Mutating a nanobody against an antitoxin VbhA domain

The target is an antitoxin VbhA domain-containing protein from Hyphomicrobiales.

Target sequence: MDQDRPDRSPKAIAKRQKAADQARAANIRAGYTHDPFLEEVTARYVAGEISREEMQDLLIRKFSRT

Starting nanobody, numbered sequentially along the chain: QVQLVESGGGLVQAGGSLRLSCAASGRTGNIFIMGWFRQAPGKEREIVGAIILSNGKTYYADSVRGRVTISRDYAQNTVYLQMNSLKPEDTAVYYCAALVVYPTDDPILLGSKTYWGQGTQVTVSS

Folding the sequences together gives this model.
Amino acid sequence: MDQDRPDRSPKAIAKRQKAADQARAANIRAGYTHDPFLEEVTARYVAGEISREEMQDLLIRKFSRT
Amino acid sequence: QVQLVESGGGLVQAGGSLRLSCAASGRTGNIFIMGWFRQAPGKEREIVGAIILSNGKTYYADSVRGRVTISRDYAQNTVYLQMNSLKPEDTAVYYCAALVVYPTDDPILLGSKTYWGQGTQVTVSS
């Protein structure tokens, strides 16, 4: 089944990157420490390389190994 | 920022059933995944199952597939684990866990933290 990827225009990518930067800052204030897996998944979503559904599947797999 | 309280554990005979509850409080709007883990004495903690709260998709470990069901009460931020056909090897402390992501206004799932409940003992006698 084909999955809808996020818009890959530079403007759309920049918008998602700004949202990701704001989320990181807020999470650090809430006590989160850097997580290389979540950063990678987020970067791929920001770039439009994976869909929201693919991102969710990756996160459930990580949660399962906790 | 998120508190999880498990309940429903106890002693049950093999073949019986038990329903565990996990009530979430605090800043629950950012919870992305809730799930159940268990740890038997001398063993590593293992997942039992999980649910994605936005769409209800569930996942189960092979060791319990067909015997457990996870469900959610939308009104109460509560997740349940229904366990049937219980076996002595299901004896363990069962933990509720929640994966919180922030922020929730956009599909960006950056920065997560897992919160854990205190655990509830399930003992299955033969």
């Amino acid at each position: 089944m084909d999955q809808d990827r996020p818009d890959r225009s530079p403007k759309a990518i920049a918008k998602r990157q700004k949202a990701a930067d704001q989320a990181r800052a807020a999470n650090i204030r809430a006590g989160y420490t850097h997580d290389p897996f979540l950063e990678e998944v987020t970067a791929r979503y920001v770039a439009g390389e994976i869909s929201r559904e693919e991102m969710q599947d990756l996160l459930i797999r990580k949660f399962s190994r906790t | 920022q998120v508190q999880l309280v498990e309940s429903g554990g106890g002693l049950v005979q093999a073949g019986g059933s038990l329903r565990l509850s996990c009530a979430a409080s605090g800043r629950t709007g950012n919870i992305f995944i809730m799930g159940w883990f268990r740890q038997a004495p001398g063993k590593e903690r293992e997942i039992v199952g999980a649910i994605i709260l936005s769409n209800g998709k569930t996942y189960y470990a092979d060791s319990v597939r067909g015997r457990v069901t996870i469900s959610r009460d939308y009104a109460q931020n509560t997740v349940y684990l229904q366990m049937n056909s219980l076996k002595p090897e299901d004896t363990a402390v069962y933990y509720c866990a929640a994966l919180v992501v922030y922020p929730t206004d956009d599909p960006i799932l950056l920065g997560s933290k897992t919160y854990w409940g205190q655990g509830t003992q399930v003992t299955v006698s033969s």

All structures here are computed, and every effect on binding is inferred from those predicted complexes rather than measured.

1. The mutation is I33→Q, in the binder's CDR1, where the isoleucine rests against the target's I60 and F63. By the prediction, it may leave the binder less potent than the parent sequence, meaning the best design so far. The mutant cannot be placed reliably on the target, so there are no new contacts to read, but a polar amide is probably a poor partner for these hydrophobic side chains.

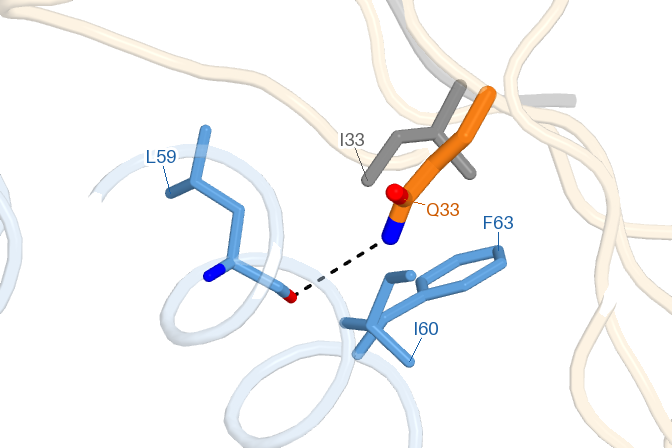
I33→Q beside the target's L59, I60 and F63, with the old side chain gray, the new one orange and target residues blue. In every panel, a dashed line is a polar contact in that particular model; the text counts only contacts that most of the models share.

2. P103→Y changes a CDR3 proline that has no consistent contact with the target. The prediction flags a possible gain in affinity, and Y103 is carried forward. The tyrosine finds no stable partner either, but its neighbours do: the binder's D106 forms a salt bridge to the target's R52, the L109 backbone hydrogen-bonds to T42, and L110 reaches A23. The binder's Y59 loses its hydrogen bond to the target's D57. The benefit looks indirect, perhaps from letting the loop settle differently.

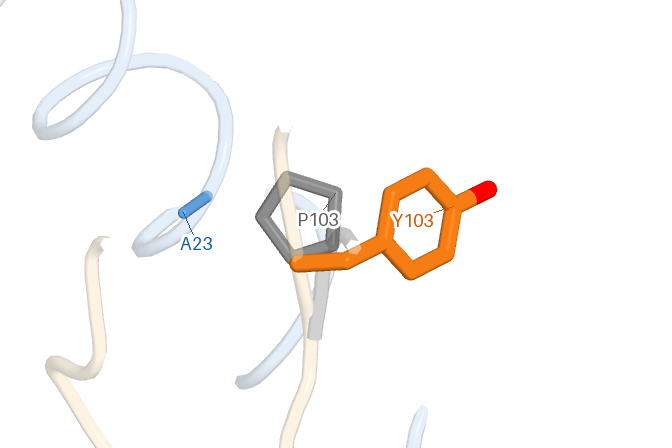
P103→Y, shown with the target's A23.

3. I33→F returns to the binder's isoleucine on the target's I60 and F63. This mutant is predicted to bind more loosely than the parent sequence, and its placement is again uncertain. Since both glutamine and phenylalanine fall short, hydrophobicity alone seems insufficient, and the site may need isoleucine's size and branched shape.

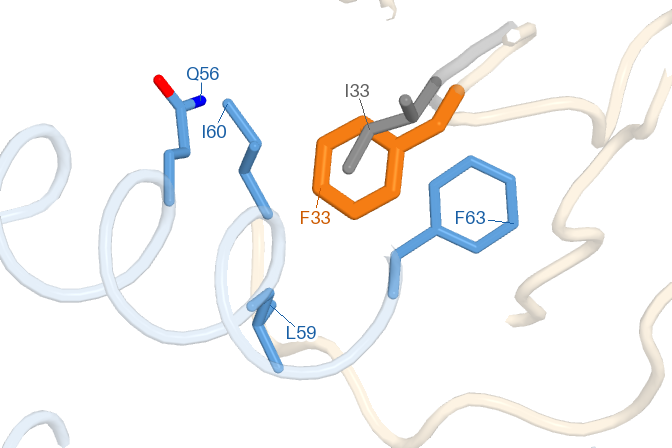
I33→F near the target's Q56, L59, I60 and F63.

4. L110→T replaces a CDR3 leucine lying against the target's A20, A23, R24, E39 and T42. The predicted hold on the target stays about as it was, and the parent sequence stands. Threonine keeps contact with R24 and T42 and hydrogen-bonds to N27 and the R24 backbone. In this partly polar patch, those bonds plausibly make up for the lost hydrophobic surface.

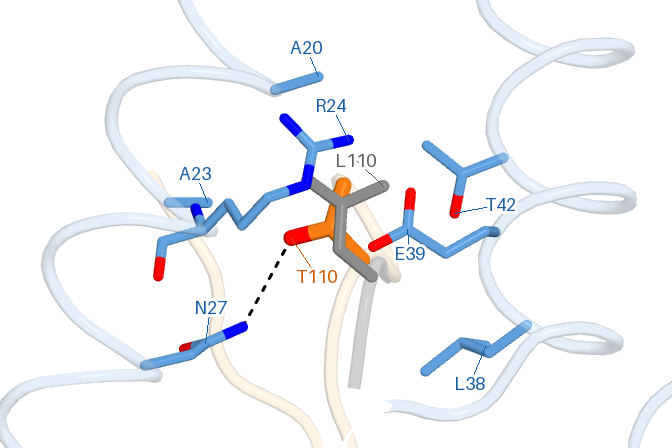
L110→T among the target's A20, A23, R24, N27, L38, E39 and T42.

5. G35→V adds a side chain where the binder's CDR1 glycine just grazes the target's F63. It is predicted to make a much poorer binder than the parent sequence, with no dependable binding arrangement. The absence of a side chain here may be what leaves room for the target's ring.

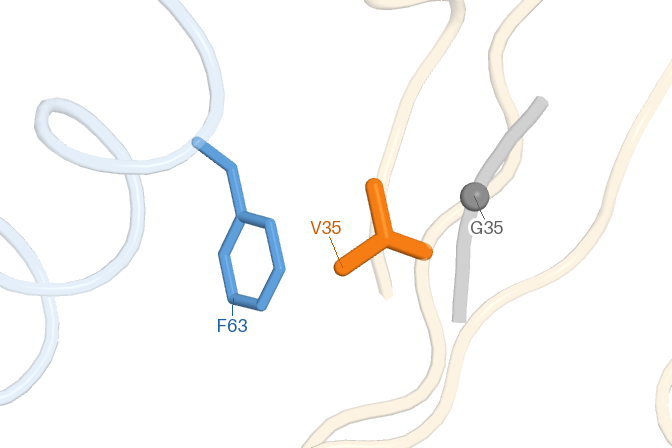
G35→V next to the target's F63.

6. G35→P alters the same binder glycine, at the edge of the target's F63. The model estimates that binding falls sharply, and it settles on no trustworthy complex. Like valine, proline fills space that the ring probably needs, and it could also distort the binder's strand by removing a backbone NH.

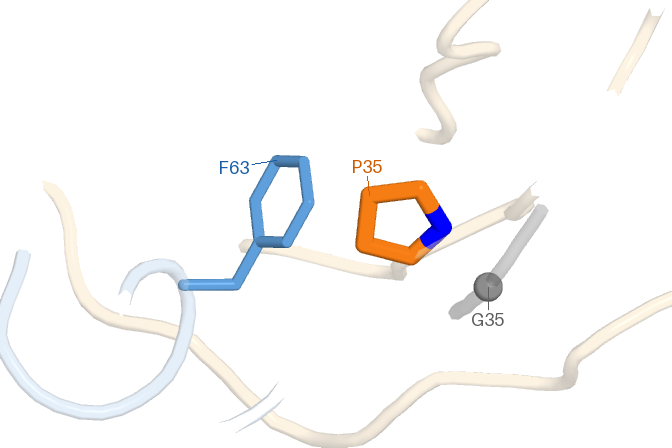
G35→P next to the target's F63.

7. Y102→F removes the hydroxyl from a CDR3 tyrosine that leans on the target's N27. The mutant is expected to be about as potent as the parent sequence and is not kept. Phenylalanine makes the same contact with N27, which suggests that the hydroxyl adds little.

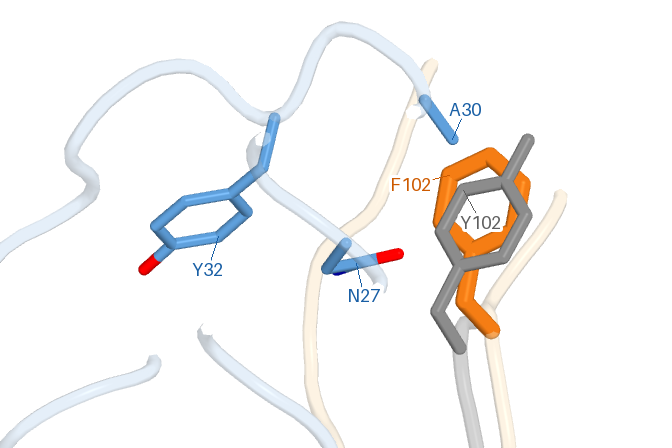
Y102→F with the target's N27, A30 and Y32.

8. P107→G takes out a CDR3 proline that sits against the target's R52 and M55. This comes up as a possible gain in predicted affinity, and the mutant becomes the parent sequence. Glycine only skims the target's Y45, R52 and M55, but the binder shifts position. Its F32 now reaches the target's I60, and its L99 and V101 close on L59. In exchange, the binder's I52 and N55 let go of the target's Q56, and its K57 loses a salt bridge to D57. A more flexible loop probably allows closer hydrophobic contact with this helix, outweighing the polar losses.

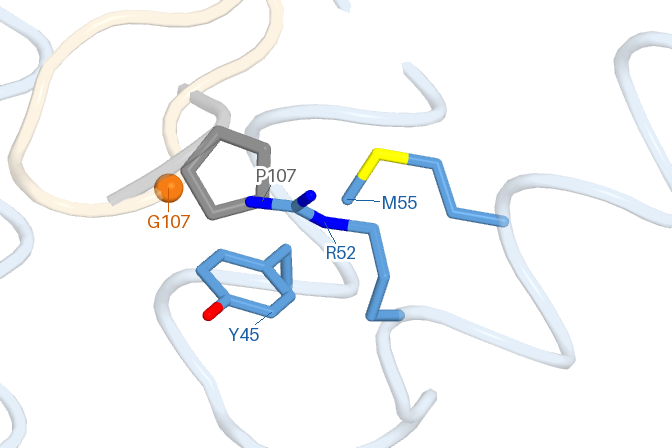
P107→G beside the target's Y45, R52 and M55.

9. T104→A trims a CDR3 threonine that has only marginal contact with the target's A23. Computed binding is looser than for the parent sequence. Alanine brushes the target's A19 and A23, while the binder's D106 leaves A19 and gains a backbone hydrogen bond to Y45, and its L109 picks up M55. These contacts do not clearly explain the loss, though the threonine hydroxyl may help shape the loop.

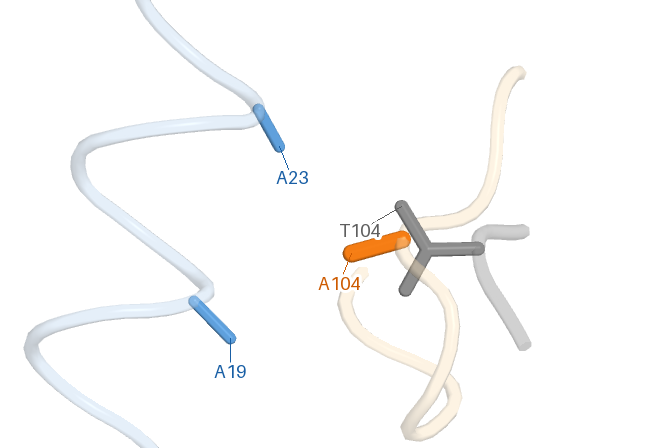
T104→A near the target's A19 and A23.

10. F32→Y adds a hydroxyl to the CDR1 ring that covers the target's Q56, L59 and I60. The modelled grip is looser than that of the parent sequence. Tyrosine stays on Q56 and L59 and hydrogen-bonds to Q56, and the binder's K57 regains its salt bridge to the target's D57. However, the ring loses I60, and the binder's L109 loses the target's V41. Here too, hydrophobic contact seems to be worth more than the polar bonds traded for it.

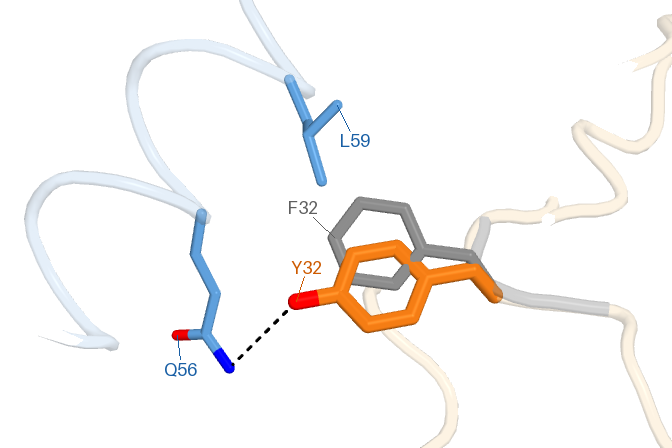
F32→Y with the target's Q56 and L59, the old binder laid onto the new pose.

11. S112→H enlarges a CDR3 serine that scarcely reaches the target's L59 and K62. It is predicted to make a better binder than the parent sequence, and H112 is retained. The histidine hydrogen-bonds to the target's D35 and lies against its F37, L59 and K62. A polar ring probably suits this mixed site because it can both fill the gap and offer a hydrogen to the carboxylate.

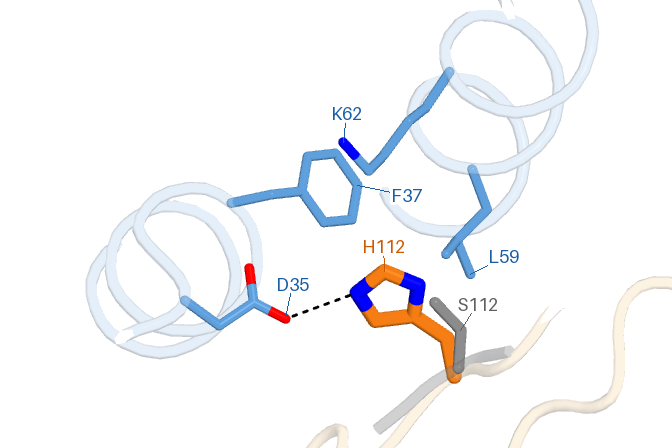
S112→H among the target's D35, F37, L59 and K62.

12. G35→F puts an aromatic ring on the binder's glycine, which lightly contacts the target's F63. The model estimates a large drop in binding and gives no credible docking. There is no sign of useful ring stacking. Valine, proline and phenylalanine all fare alike, as would be expected if the position has almost no spare room.

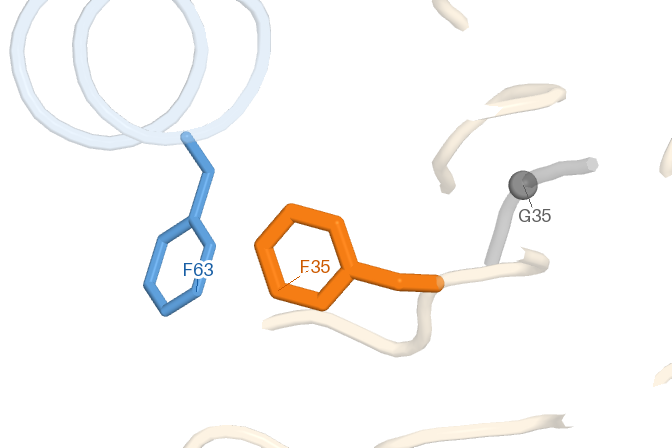
G35→F next to the target's F63.

13. I108→V shortens a CDR3 isoleucine resting on the target's A19, A20 and Y45. It leaves predicted potency about level with the parent sequence, which is therefore kept. Valine holds on to A20 and Y45 and exchanges A19 for R16, while the binder's D106 gains a salt bridge to the target's K15. Either branched hydrophobic residue appears to fit.

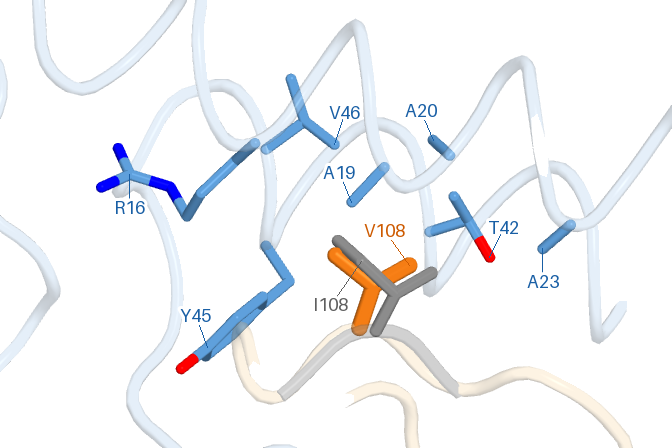
I108→V with the target's R16, A19, A20, A23, T42, Y45 and V46.

14. L110→T is now made in a parent sequence where the binder's leucine contacts the target's A23 and hydrogen-bonds to N27 through its backbone. The prediction points to no real change in affinity, and the mutation is not adopted. Threonine keeps the N27 bond and gives up A23, and the binder's L109 gains a backbone hydrogen bond to the target's T42. A contact made through the backbone would explain why the side chain matters little.

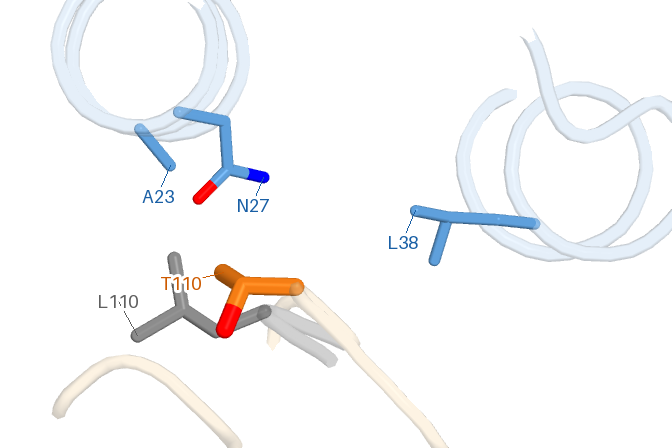
L110→T near the target's A23, N27 and L38.

15. T104→S + I108→V + L110→T combines mutations in CDR3. Beforehand, T104 grazes the target's A23, I108 rests on A19, A20 and Y45, and L110 touches A23 with a backbone bond to N27. The mutant is predicted to bind more tightly than the parent sequence, and all three mutations go forward. S104 skims A19, V108 nestles among R16, A20, T42, Y45 and V46, and T110 keeps the leucine's contacts. The binder's D106 moves from the target's A19 to a salt bridge with K15, its A50 meets F63, and its H112 loses L59. The smaller side chains may together seat the loop better. No single mutation can take the credit, since those at 108 and 110 are neutral separately and T104→S is untested alone.

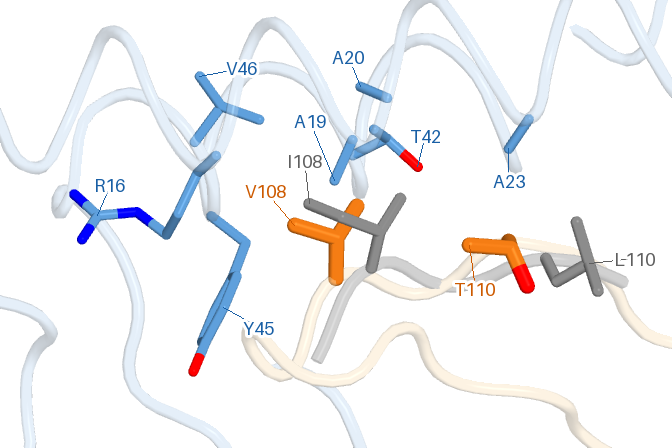
I108→V + L110→T with the target's R16, A19, A20, A23, T42, Y45 and V46.

16. S104→H replaces the binder's new serine, which sits just within reach of the target's A19. The predicted hold is looser than the parent sequence's. Histidine makes fuller contact with A19, but the binder's D106 parts from the target's K15, salt bridge included. The ring may displace the loop. Taken with the alanine mutant, this suggests a preference for a small residue bearing a hydroxyl.

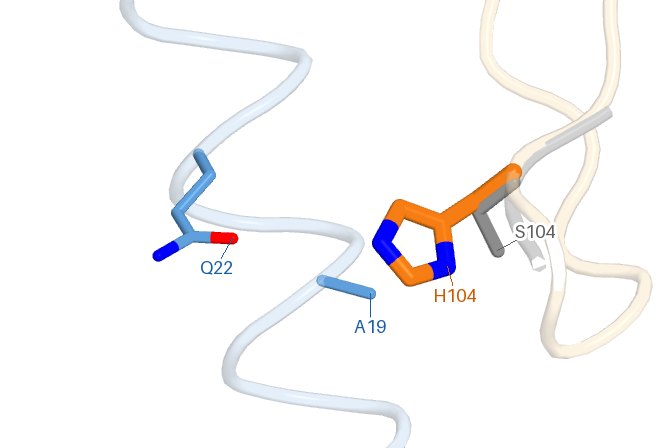
S104→H beside the target's A19 and Q22.

17. L109→S changes a CDR3 leucine set among the target's L38, V41 and L59, with its backbone hydrogen-bonded to T42. It is predicted to make a far poorer binder than the parent sequence. Serine keeps the backbone bond but none of the side-chain packing. The binder's F32 also loses the target's I60, and its L99 and V101 lose L59. New hydrogen bonds, from the binder's D106 backbone to R52 and from T110 to N27, do not compensate. The leucine probably acts as an anchor between the target's helices, holding the surrounding contacts in place.

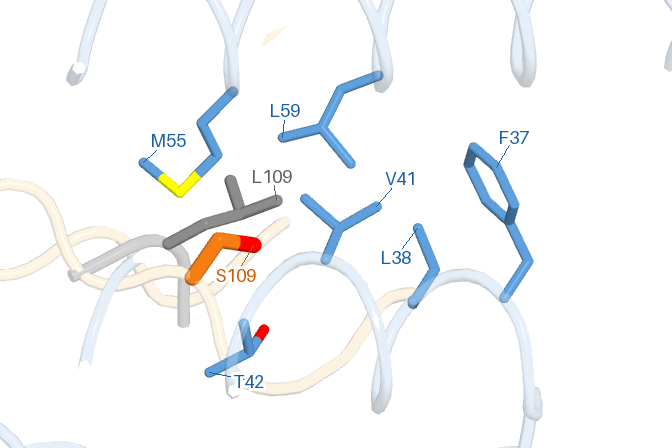
L109→S among the target's F37, L38, V41, T42, M55 and L59.

18. D106→Q removes the charge from a CDR3 aspartate that lies against the target's K15 and forms a salt bridge with it. The model estimates essentially unchanged binding, so the aspartate stays. Glutamine contacts K15 and A19 without the salt bridge. The charge pair therefore seems dispensable, and its loss is unlikely to be the whole explanation for the S104→H result.

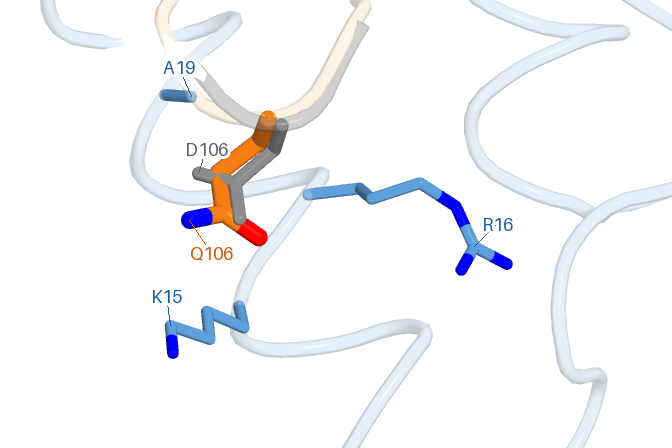
D106→Q near the target's K15, R16 and A19.

19. T114→V swaps a hydroxyl for a methyl on a CDR3 threonine at the fringe of the target's F63. The binder is expected to be about as potent as the parent sequence, and the mutation is not kept. Valine sits more fully against F63, but this extra contact apparently adds little to a ring that the binder already surrounds.

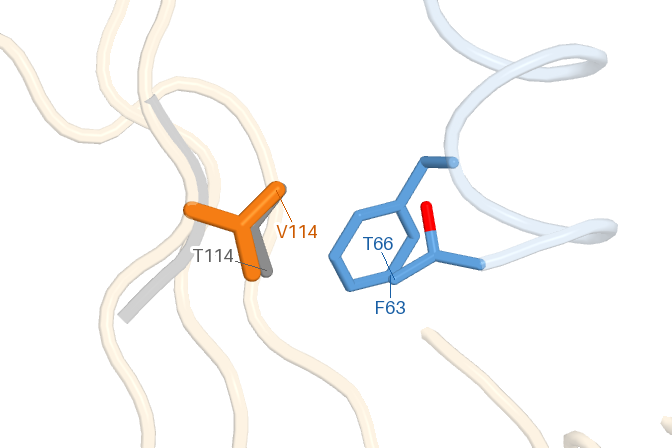
T114→V with the target's F63 and T66.

The best design overall is mutant 15, which carries P103→Y + T104→S + P107→G + I108→V + L110→T + S112→H, all in CDR3. It is predicted to bind far better than the starting nanobody, with a confidently modelled interface. In this complex the binder's Y103 does reach the target, lying against R52 and M55, and the G107 backbone hydrogen-bonds to R52.

Final sequence: QVQLVESGGGLVQAGGSLRLSCAASGRTGNIFIMGWFRQAPGKEREIVGAIILSNGKTYYADSVRGRVTISRDYAQNTVYLQMNSLKPEDTAVYYCAALVVYYSDDGVLTGHKTYWGQGTQVTVSS

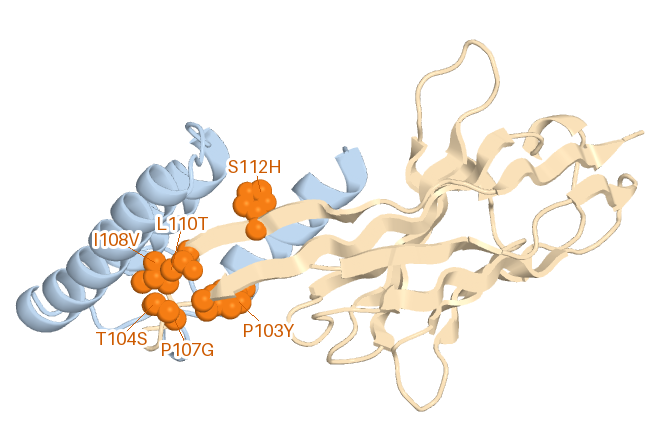
The final complex, with the target pale blue, the binder pale orange and the side chains that differ from the start as orange spheres.

For this target, the predictions favor close hydrophobic cover of L59, I60 and F63, supplied by the binder's F32, I33, L99 and V101. They favor glycine at binder position 35, beside the target's F63, and leucine at 109, reaching in among its L38, V41 and L59. Binder position 108 suits valine or isoleucine against the target's A20 and Y45, and 112 suits histidine beside its D35, F37 and K62.

Within CDR3, the predictions also prefer tyrosine at 103 and glycine at 107 to the original prolines, and serine or threonine at 104. Binder positions 102, 106, 110 and 114 tolerate the replacements tried. The predictions argue against adding a side chain at 35, a polar or aromatic residue at 33, a hydroxyl on the ring at 32, alanine or histidine at 104, and a small polar residue at 109. Where hydrophobic packing is traded away, extra hydrogen bonds or salt bridges seldom restore the predicted binding.